The target is a Bacteroides protein containing a 3-hydroxyacyl-CoA dehydrogenase NAD binding domain: MNLKIKTVTVVGANGTMDTNVSGIFASFGDAMVYMISRDKEKSKKAALKAGKTVKAGSIVGHLIPTDYSMLEECVSKSDLVFESAAENLELKIYLHTKIGKALRKDAIAGIGSSGLSITRLAECYPEDVRGQFFGIHILASALRADGITL

The starting design is a 64-residue minibinder: MDKEIKKEMSRDFQEYLLALISLGFEAKTQGPLKNYDKRMEEIEKKFEKKLEKIEKKVKEKEKQ

This is the structural model for those sequences.
């Protein structure tokens, strides 16, 4: 696989895991990261927190906080879309329907650990991009970014 | 900041991410993988070892 992940969208920046994942992509992954949640102000707070977590303040310029109004635009620019919003089926259907509409043919959509049916959520994706959506499990315990300065 | 250490970290993370994506894709296309948890553990351990090497390099430069 010729992986060129330079732009990432993280959807549902509402917890420590989402903040850490965003910071890791921006620092270790050297990527531009759109951080999307329901509330742009919460996304801004998450972006600042991500910079502190990886102890690399310069990555704050790689973290672009926004809200759901920009979801399709951000997805259309992204090589990887990672969804980790609240465990609410109606919300995830809404989000994945929009992600699927904008997902590029060469991009990947991933969902982390979820108790909700990944098979059901895959139905939100148009058939021609549905194969690009699957589970991607990033374990925060294996990423010791807190102790490493860039 | 050491540019060579930063390049090494970025390369190591991209290898880790590729391994995670490849495993997820395999599980998607081939159905449930019997050894999924073991393969995840191996991917995580490999990345942890690379992080330990980088951490040692950072600490050595700070002490000297």
């Amino acid at each position: 696989m010729n992986l060129k992940i330079k732009t990432v969208t993280v959807v549902g920046a509402n917890g420590t895991m989402d903040t850490n994942v965003s910071g890791i992509f921006a620092s270790f992954g050297d990527a531009m990261v759109y951080m999307i949640s329901r509330d742009k102000e919460k996304s801004k707070k998450a972006a600042l927190k991500a910079g502190k977590t990886v102890k690399a303040g310069s990555i704050v310029g790689h973290l672009i906080p926004t809200d759901y109004s920009m979801l399709e635009e951000c997805v259309s620019k992204s090589d990887l879309v990672f969804e980790s919003a609240a465990e609410n089926l109606e919300l995830k259907i809404y989000l994945h329907t929009k992600i699927g509409k904008a997902l590029r043919k060469d991009a990947i959509a991933g969902i982390g650990s979820s108790g909700l049916s990944i098979t059901r959520l895959a139905e939100c994706y148009p058939e021609d991009v549905r194969g690009q959506f699957f589970g991607i499990h990033i374990l925060a315990s294996a990423l010791r970014a807190d102790g490493i300065t860039l | 900041m050491d540019k060579e250490i930063k390049k090494e970290m970025s390369r190591d993370f991209q290898e880790y991410l590729l391994a995670l994506i490849s495993l997820g894709f395999e599980a998607k296309t081939q159905g449930p993988l019997k050894n999924y948890d073991k393969r995840m553990e191996e991917i995580e351990k490999k990345f942890e070892k690379k992080l330990e090497k980088i951490e040692k390099k950072v600490k050595e430069k700070e002490k000297q």

The site is largely hydrophobic. It includes the target's N-terminal loop, a helix carrying Phe25 and Phe28, strand residues such as Leu80 and Phe134, and much of the stretch from His137 to Leu150. The binder lays two helices across it. Every structure and binding effect here is computed by a predictive model, and none is measured. Each mutant is compared with the reference, meaning the best design so far.

## Glutamate 44 to aspartate

Glu44, in the binder's second helix, rests against target Leu139. Swapping in aspartate is predicted to leave an equally good binder, so the reference stays.

Asp44 still reaches Leu139, and binder Tyr16 gains a hydrogen bond to that residue's backbone. The shorter acid seems sufficient here.

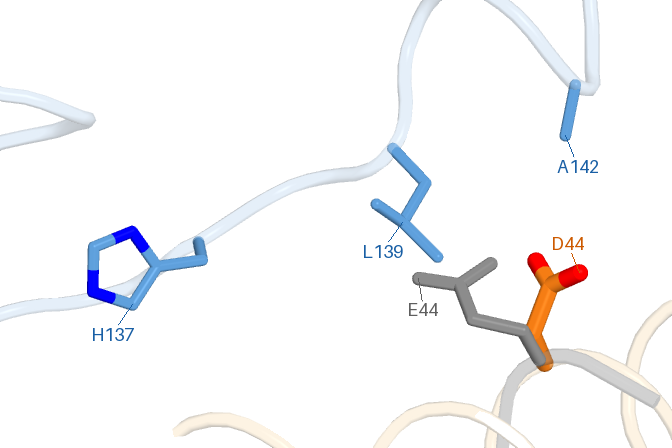
Glutamate 44 to aspartate, with the old side chain gray, the new one orange, and target His137, Leu139 and Ala142 blue. Dashes in these pictures mark polar contacts in a single prediction; some don't hold up in repeat predictions, and the text doesn't count them.

## Glutamate 44 to isoleucine

The same glutamate beside target Leu139 now becomes isoleucine. With this edit in place, the binder is predicted to fall far short of the reference.

No reliable bound arrangement emerges. Since aspartate is tolerated, the likely trouble is the loss of a polar, charged group or the arrival of a bulky branch near the backbone.

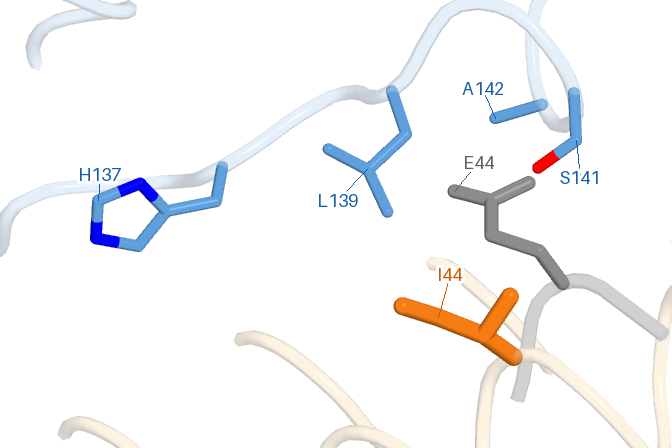
Glutamate 44 to isoleucine, near target His137, Leu139, Ser141 and Ala142.

## Isoleucine 54 to tyrosine

Binder Ile54, in the second helix, only grazes target Ile148. With tyrosine, computed binding comes out about equal to the reference, and the edit is not kept.

Tyr54 finds no lasting partner on the target, while binder Glu44 gains a hydrogen bond to target Ser141. Position 54 looks peripheral.

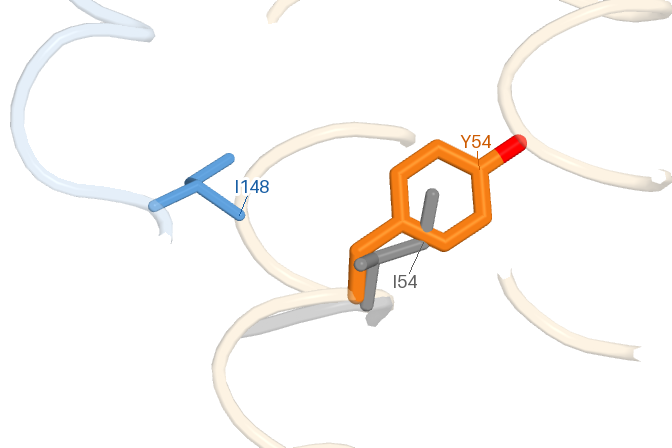
Isoleucine 54 to tyrosine, with target Ile148.

## Leucine 51 to proline

Leu51, a turn earlier in that helix, leans on target Ile148. Putting proline here is expected to make a far weaker binder.

The mutant cannot be placed on the target with any certainty. Proline lacks the amide hydrogen that helical hydrogen bonding needs, so it probably distorts the helix as well as removing leucine's contact.

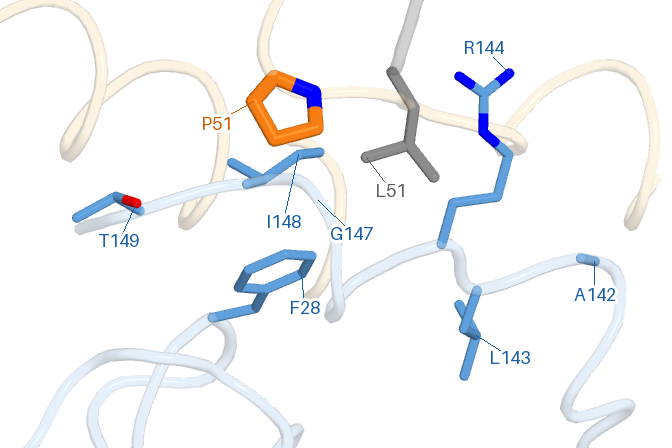
Leucine 51 to proline, overlaid on the reference's pose near target Phe28, Arg144 and Ile148.

## Leucine 20 to proline

In the binder's first helix, Leu20 sits against target Ile138. With proline in place, the modelled binder badly underperforms the reference.

Again there is no trustworthy complex to inspect. A kink in the middle of this helix would plausibly displace the interface residues on either side.

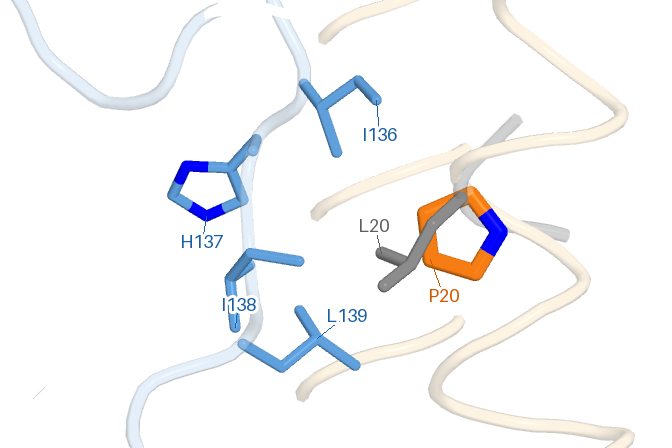
Leucine 20 to proline, beside target Ile136 through Leu139.

## Leucine 20 to histidine

This mutant replaces the same leucine, next to target Ile138, with histidine. Predicted binding comes out level with the reference, which keeps its leucine.

His20 holds the Ile138 contact and hydrogen bonds to the backbone of target His137. Binder Tyr16 also settles against Ile138, but binder Leu18 loses target Leu3, so gains and losses may cancel. Tolerance of histidine suggests that proline's problem lies in the backbone.

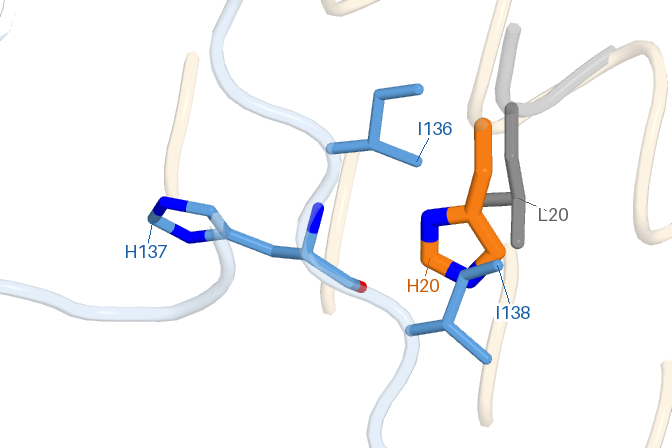
Leucine 20 to histidine, with target Ile136, His137 and Ile138.

## Tyrosine 16 to glutamine

Tyr16, in the binder's first helix, brushes target Ile138, Leu139 and Ala142. Swapping in glutamine is predicted to weaken binding.

The bound position becomes uncertain, and tyrosine's light contacts do not explain why. Its ring may fill space between the binder's helices and the target that a flexible, polar chain cannot.

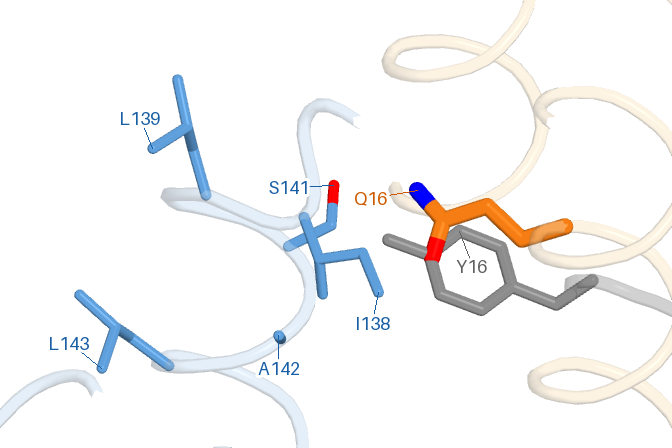
Tyrosine 16 to glutamine, near target Ile138, Leu139 and Ala142.

## Phenylalanine 47 to valine

Binder Phe47, in the second helix, makes glancing contact with target Phe28 and Ala142. With valine there, the binder appears in the prediction to trail the reference by a wide margin.

No dependable binding mode is found. Valine is smaller and less suited to helices, so the damage may be to the binder's own packing.

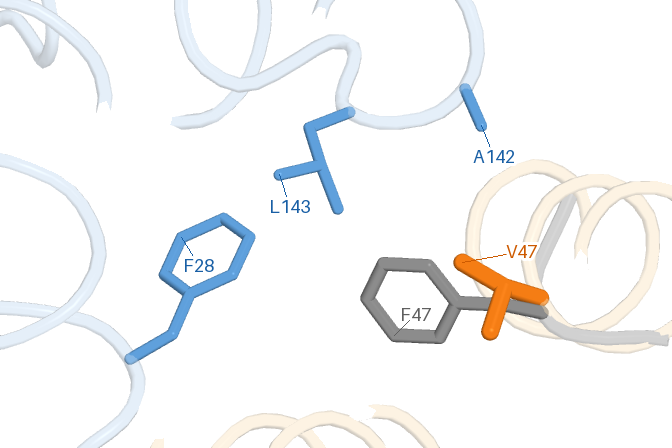
Phenylalanine 47 to valine, overlaid on the reference's pose with target Phe28, Ala142 and Leu143.

## Tyrosine 16 to valine

Back at binder Tyr16, valine replaces the ring that skims target Ile138, Leu139 and Ala142. Computed binding comes out far weaker than for the reference.

This complex is also too uncertain to read. Neither polar glutamine nor hydrophobic valine stands in for tyrosine, which suggests that size or ring shape matters. Valine's low helix propensity may add to the cost.

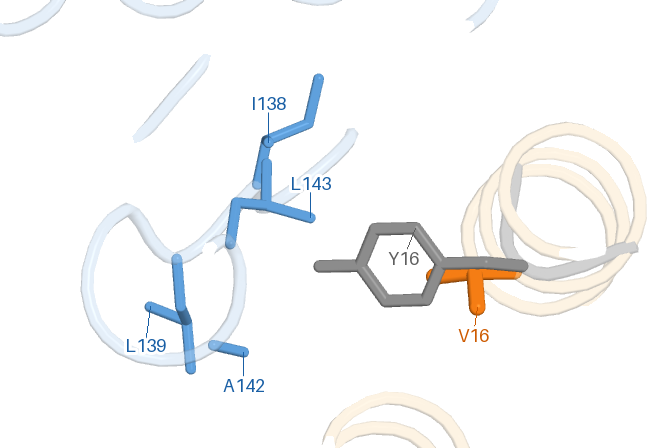
Tyrosine 16 to valine, overlaid on the reference's pose near target Ile138, Leu139 and Ala142.

## Serine 10 to asparagine

Ser10, in the binder's first helix, hydrogen bonds to the backbone of target Phe28. Swapping in asparagine is predicted to give a stronger binder, and this mutant becomes the reference.

Asn10 bonds to the backbones of target Phe28 and Gly29, and binder Leu51 picks up target Ala145. The longer amide probably has better access to the backbone groups exposed where this target helix ends.

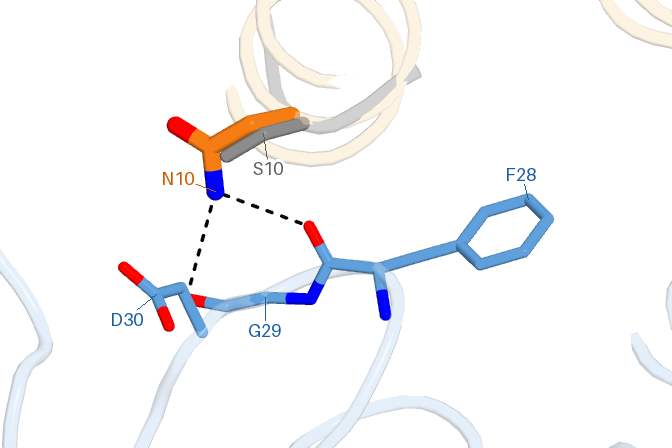
Serine 10 to asparagine, beside target Phe28, Gly29 and Asp30.

## Leucine 18 to asparagine

Binder Leu18, further along the first helix, touches Leu3 in the target's N-terminal loop. With asparagine in place, the binder is predicted to outbind the reference, so the edit is carried forward alongside Asn10.

Asn18 lies against target Met1, Asn2 and Leu3 and hydrogen bonds to the Leu3 backbone. Binder Ser22 also gains a bond to the backbone of target Met1. The loop likely suits a partner that can pair with its backbone, which leucine's side chain cannot do.

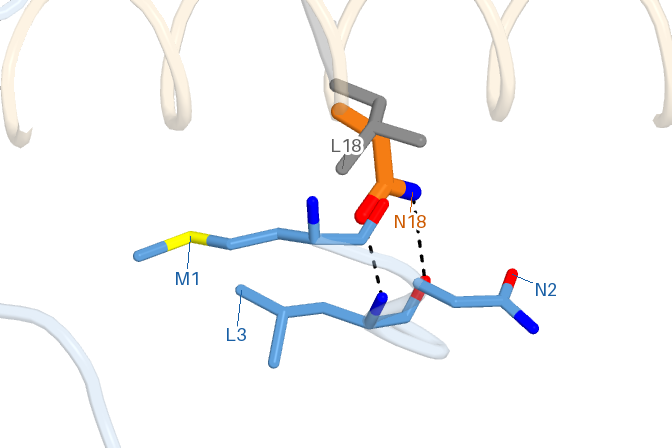
Leucine 18 to asparagine, with target Met1, Asn2 and Leu3.

## Isoleucine 21 to valine

Ile21, in the binder's first helix, nestles among target Met1, Leu3 and Phe134. With valine, modelled binding comes out weaker than for the reference.

Val21 touches the same residues, so the contacts alone do not explain the drop. Losing a carbon may leave this hydrophobic hollow less snugly filled.

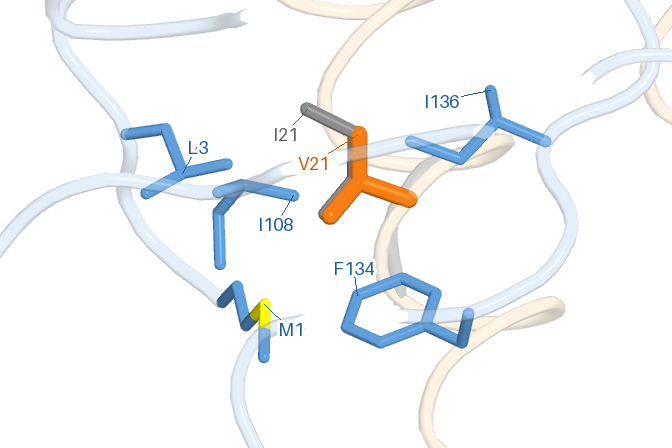
Isoleucine 21 to valine, among target Met1, Leu3, Ile108 and Phe134.

## Lysine 28 to leucine

Binder Lys28, late in the first helix, lies along target Gly131, Phe133 and Phe134 and hydrogen bonds to the backbones of Arg130 and Phe133. Swapping in leucine is expected to leave a weaker binder.

Leu28 still meets Gly131 and Phe134, but the hydrogen bonds vanish. Elsewhere, binder Met9 loses target Leu150 and binder Glu55 loses target Ile148. Lysine probably fits because its carbon chain packs while its amine reaches backbone carbonyls.

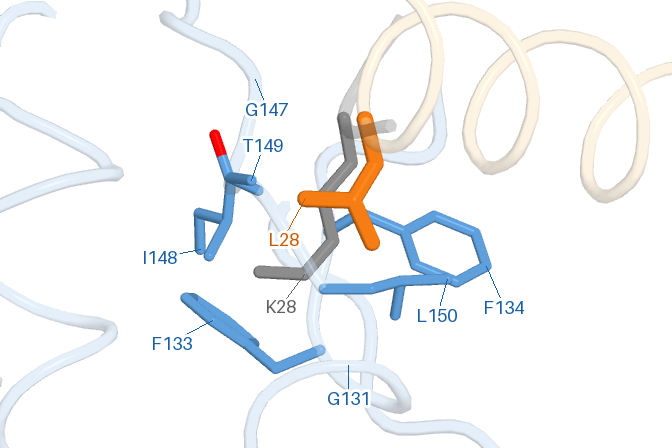
Lysine 28 to leucine, with target Gly131, Phe133, Phe134 and Gly147 through Leu150.

## Leucine 17 to phenylalanine

From the middle of the first helix, binder Leu17 contacts target Ile5, Phe25 and Leu80. With phenylalanine in place, the binder is predicted to underperform the reference.

Phe17 keeps those partners and adds target Ile136 and Ile138, but binder Asn18 loses its packing against target Leu3. The larger ring may prop the helix away from the N-terminal loop, so touching more residues need not mean fitting better.

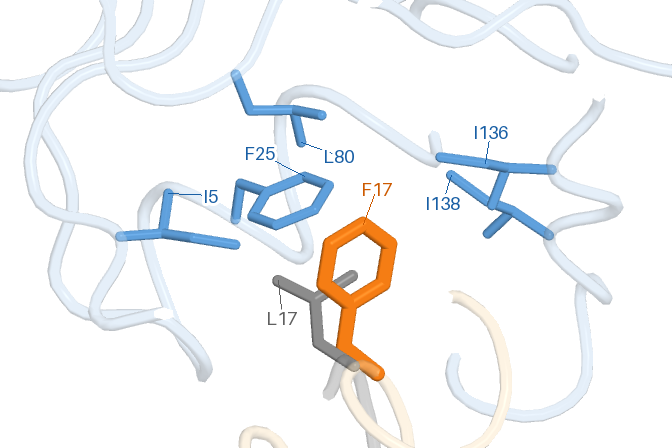
Leucine 17 to phenylalanine, among target Ile5, Phe25, Leu80, Ile136 and Ile138.

## Methionine 9 to leucine

Binder Met9, early in the first helix, rests on target Phe28 and Leu150. With leucine, predicted binding comes out stronger, making this mutant the reference.

Leu9 keeps only Phe28, so the contacts do not account for the gain. Leucine favors helices and has less flexibility to lose on binding, which may help.

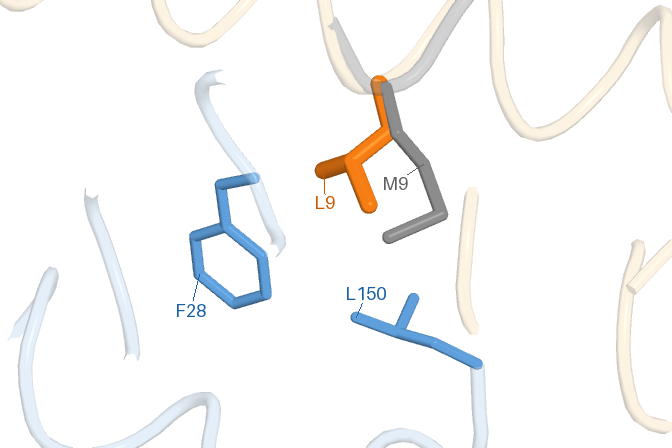
Methionine 9 to leucine, near target Phe28 and Leu150.

## Tyrosine 36 to arginine

Tyr36, in the binder's second helix, lies against target His137. Swapping in arginine is predicted to leave a much weaker binder.

The mutant has no convincing placement on the target. A flat aromatic ring probably suits the histidine better than a long, positively charged chain does.

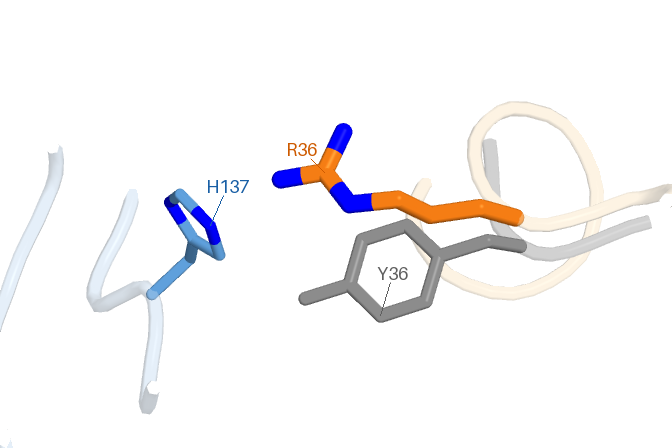
Tyrosine 36 to arginine, overlaid on the reference's pose beside target His137.

## What the target wants

The best design in the series combines serine 10 to asparagine, leucine 18 to asparagine and methionine 9 to leucine: MDKEIKKELNRDFQEYLNALISLGFEAKTQGPLKNYDKRMEEIEKKFEKKLEKIEKKVKEKEKQ

It is predicted to bind far better than the starting design, and its interface is modelled with confidence.

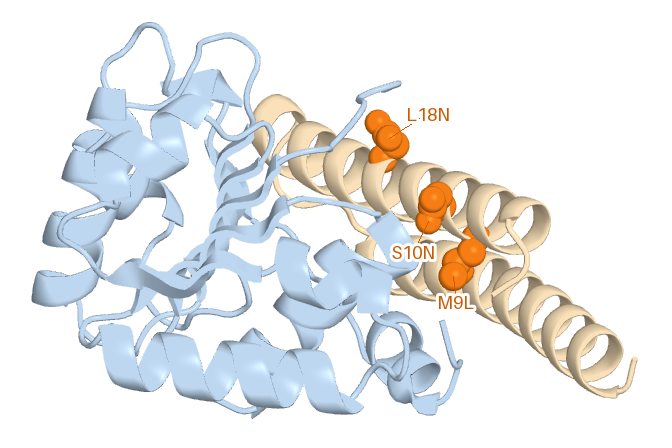
The final complex, with the target pale blue, the binder pale orange and the side chains that differ from the start as orange spheres.

The predictions favor a first helix with a closely fitted hydrophobic face. Binder Leu9 and Phe13 cover the area around target Phe28, Leu17 meets target Ile5, Phe25 and Leu80, and binder Ile21 and Phe25 meet target Met1 and Phe134. Size seems to matter, with leucine preferred to phenylalanine at 17 and isoleucine to valine at 21. Position 20 accepts leucine or histidine.

Around that face, they favor polar side chains that can reach the target's backbone, notably Asn18 and Lys28. Asparagine is also preferred at 10, although its hydrogen bonds are not evident in the final complex. In the second helix, position 44 takes either acid, and binder Glu48 forms a salt bridge with target Arg144 that no mutant tests.

Finally, the predictions favor keeping the binder's aromatic Tyr16, Tyr36 and Phe47, even where contact looks light. They argue against proline within either helix, isoleucine at 44, and trading Lys28's hydrogen bonds for leucine's packing alone.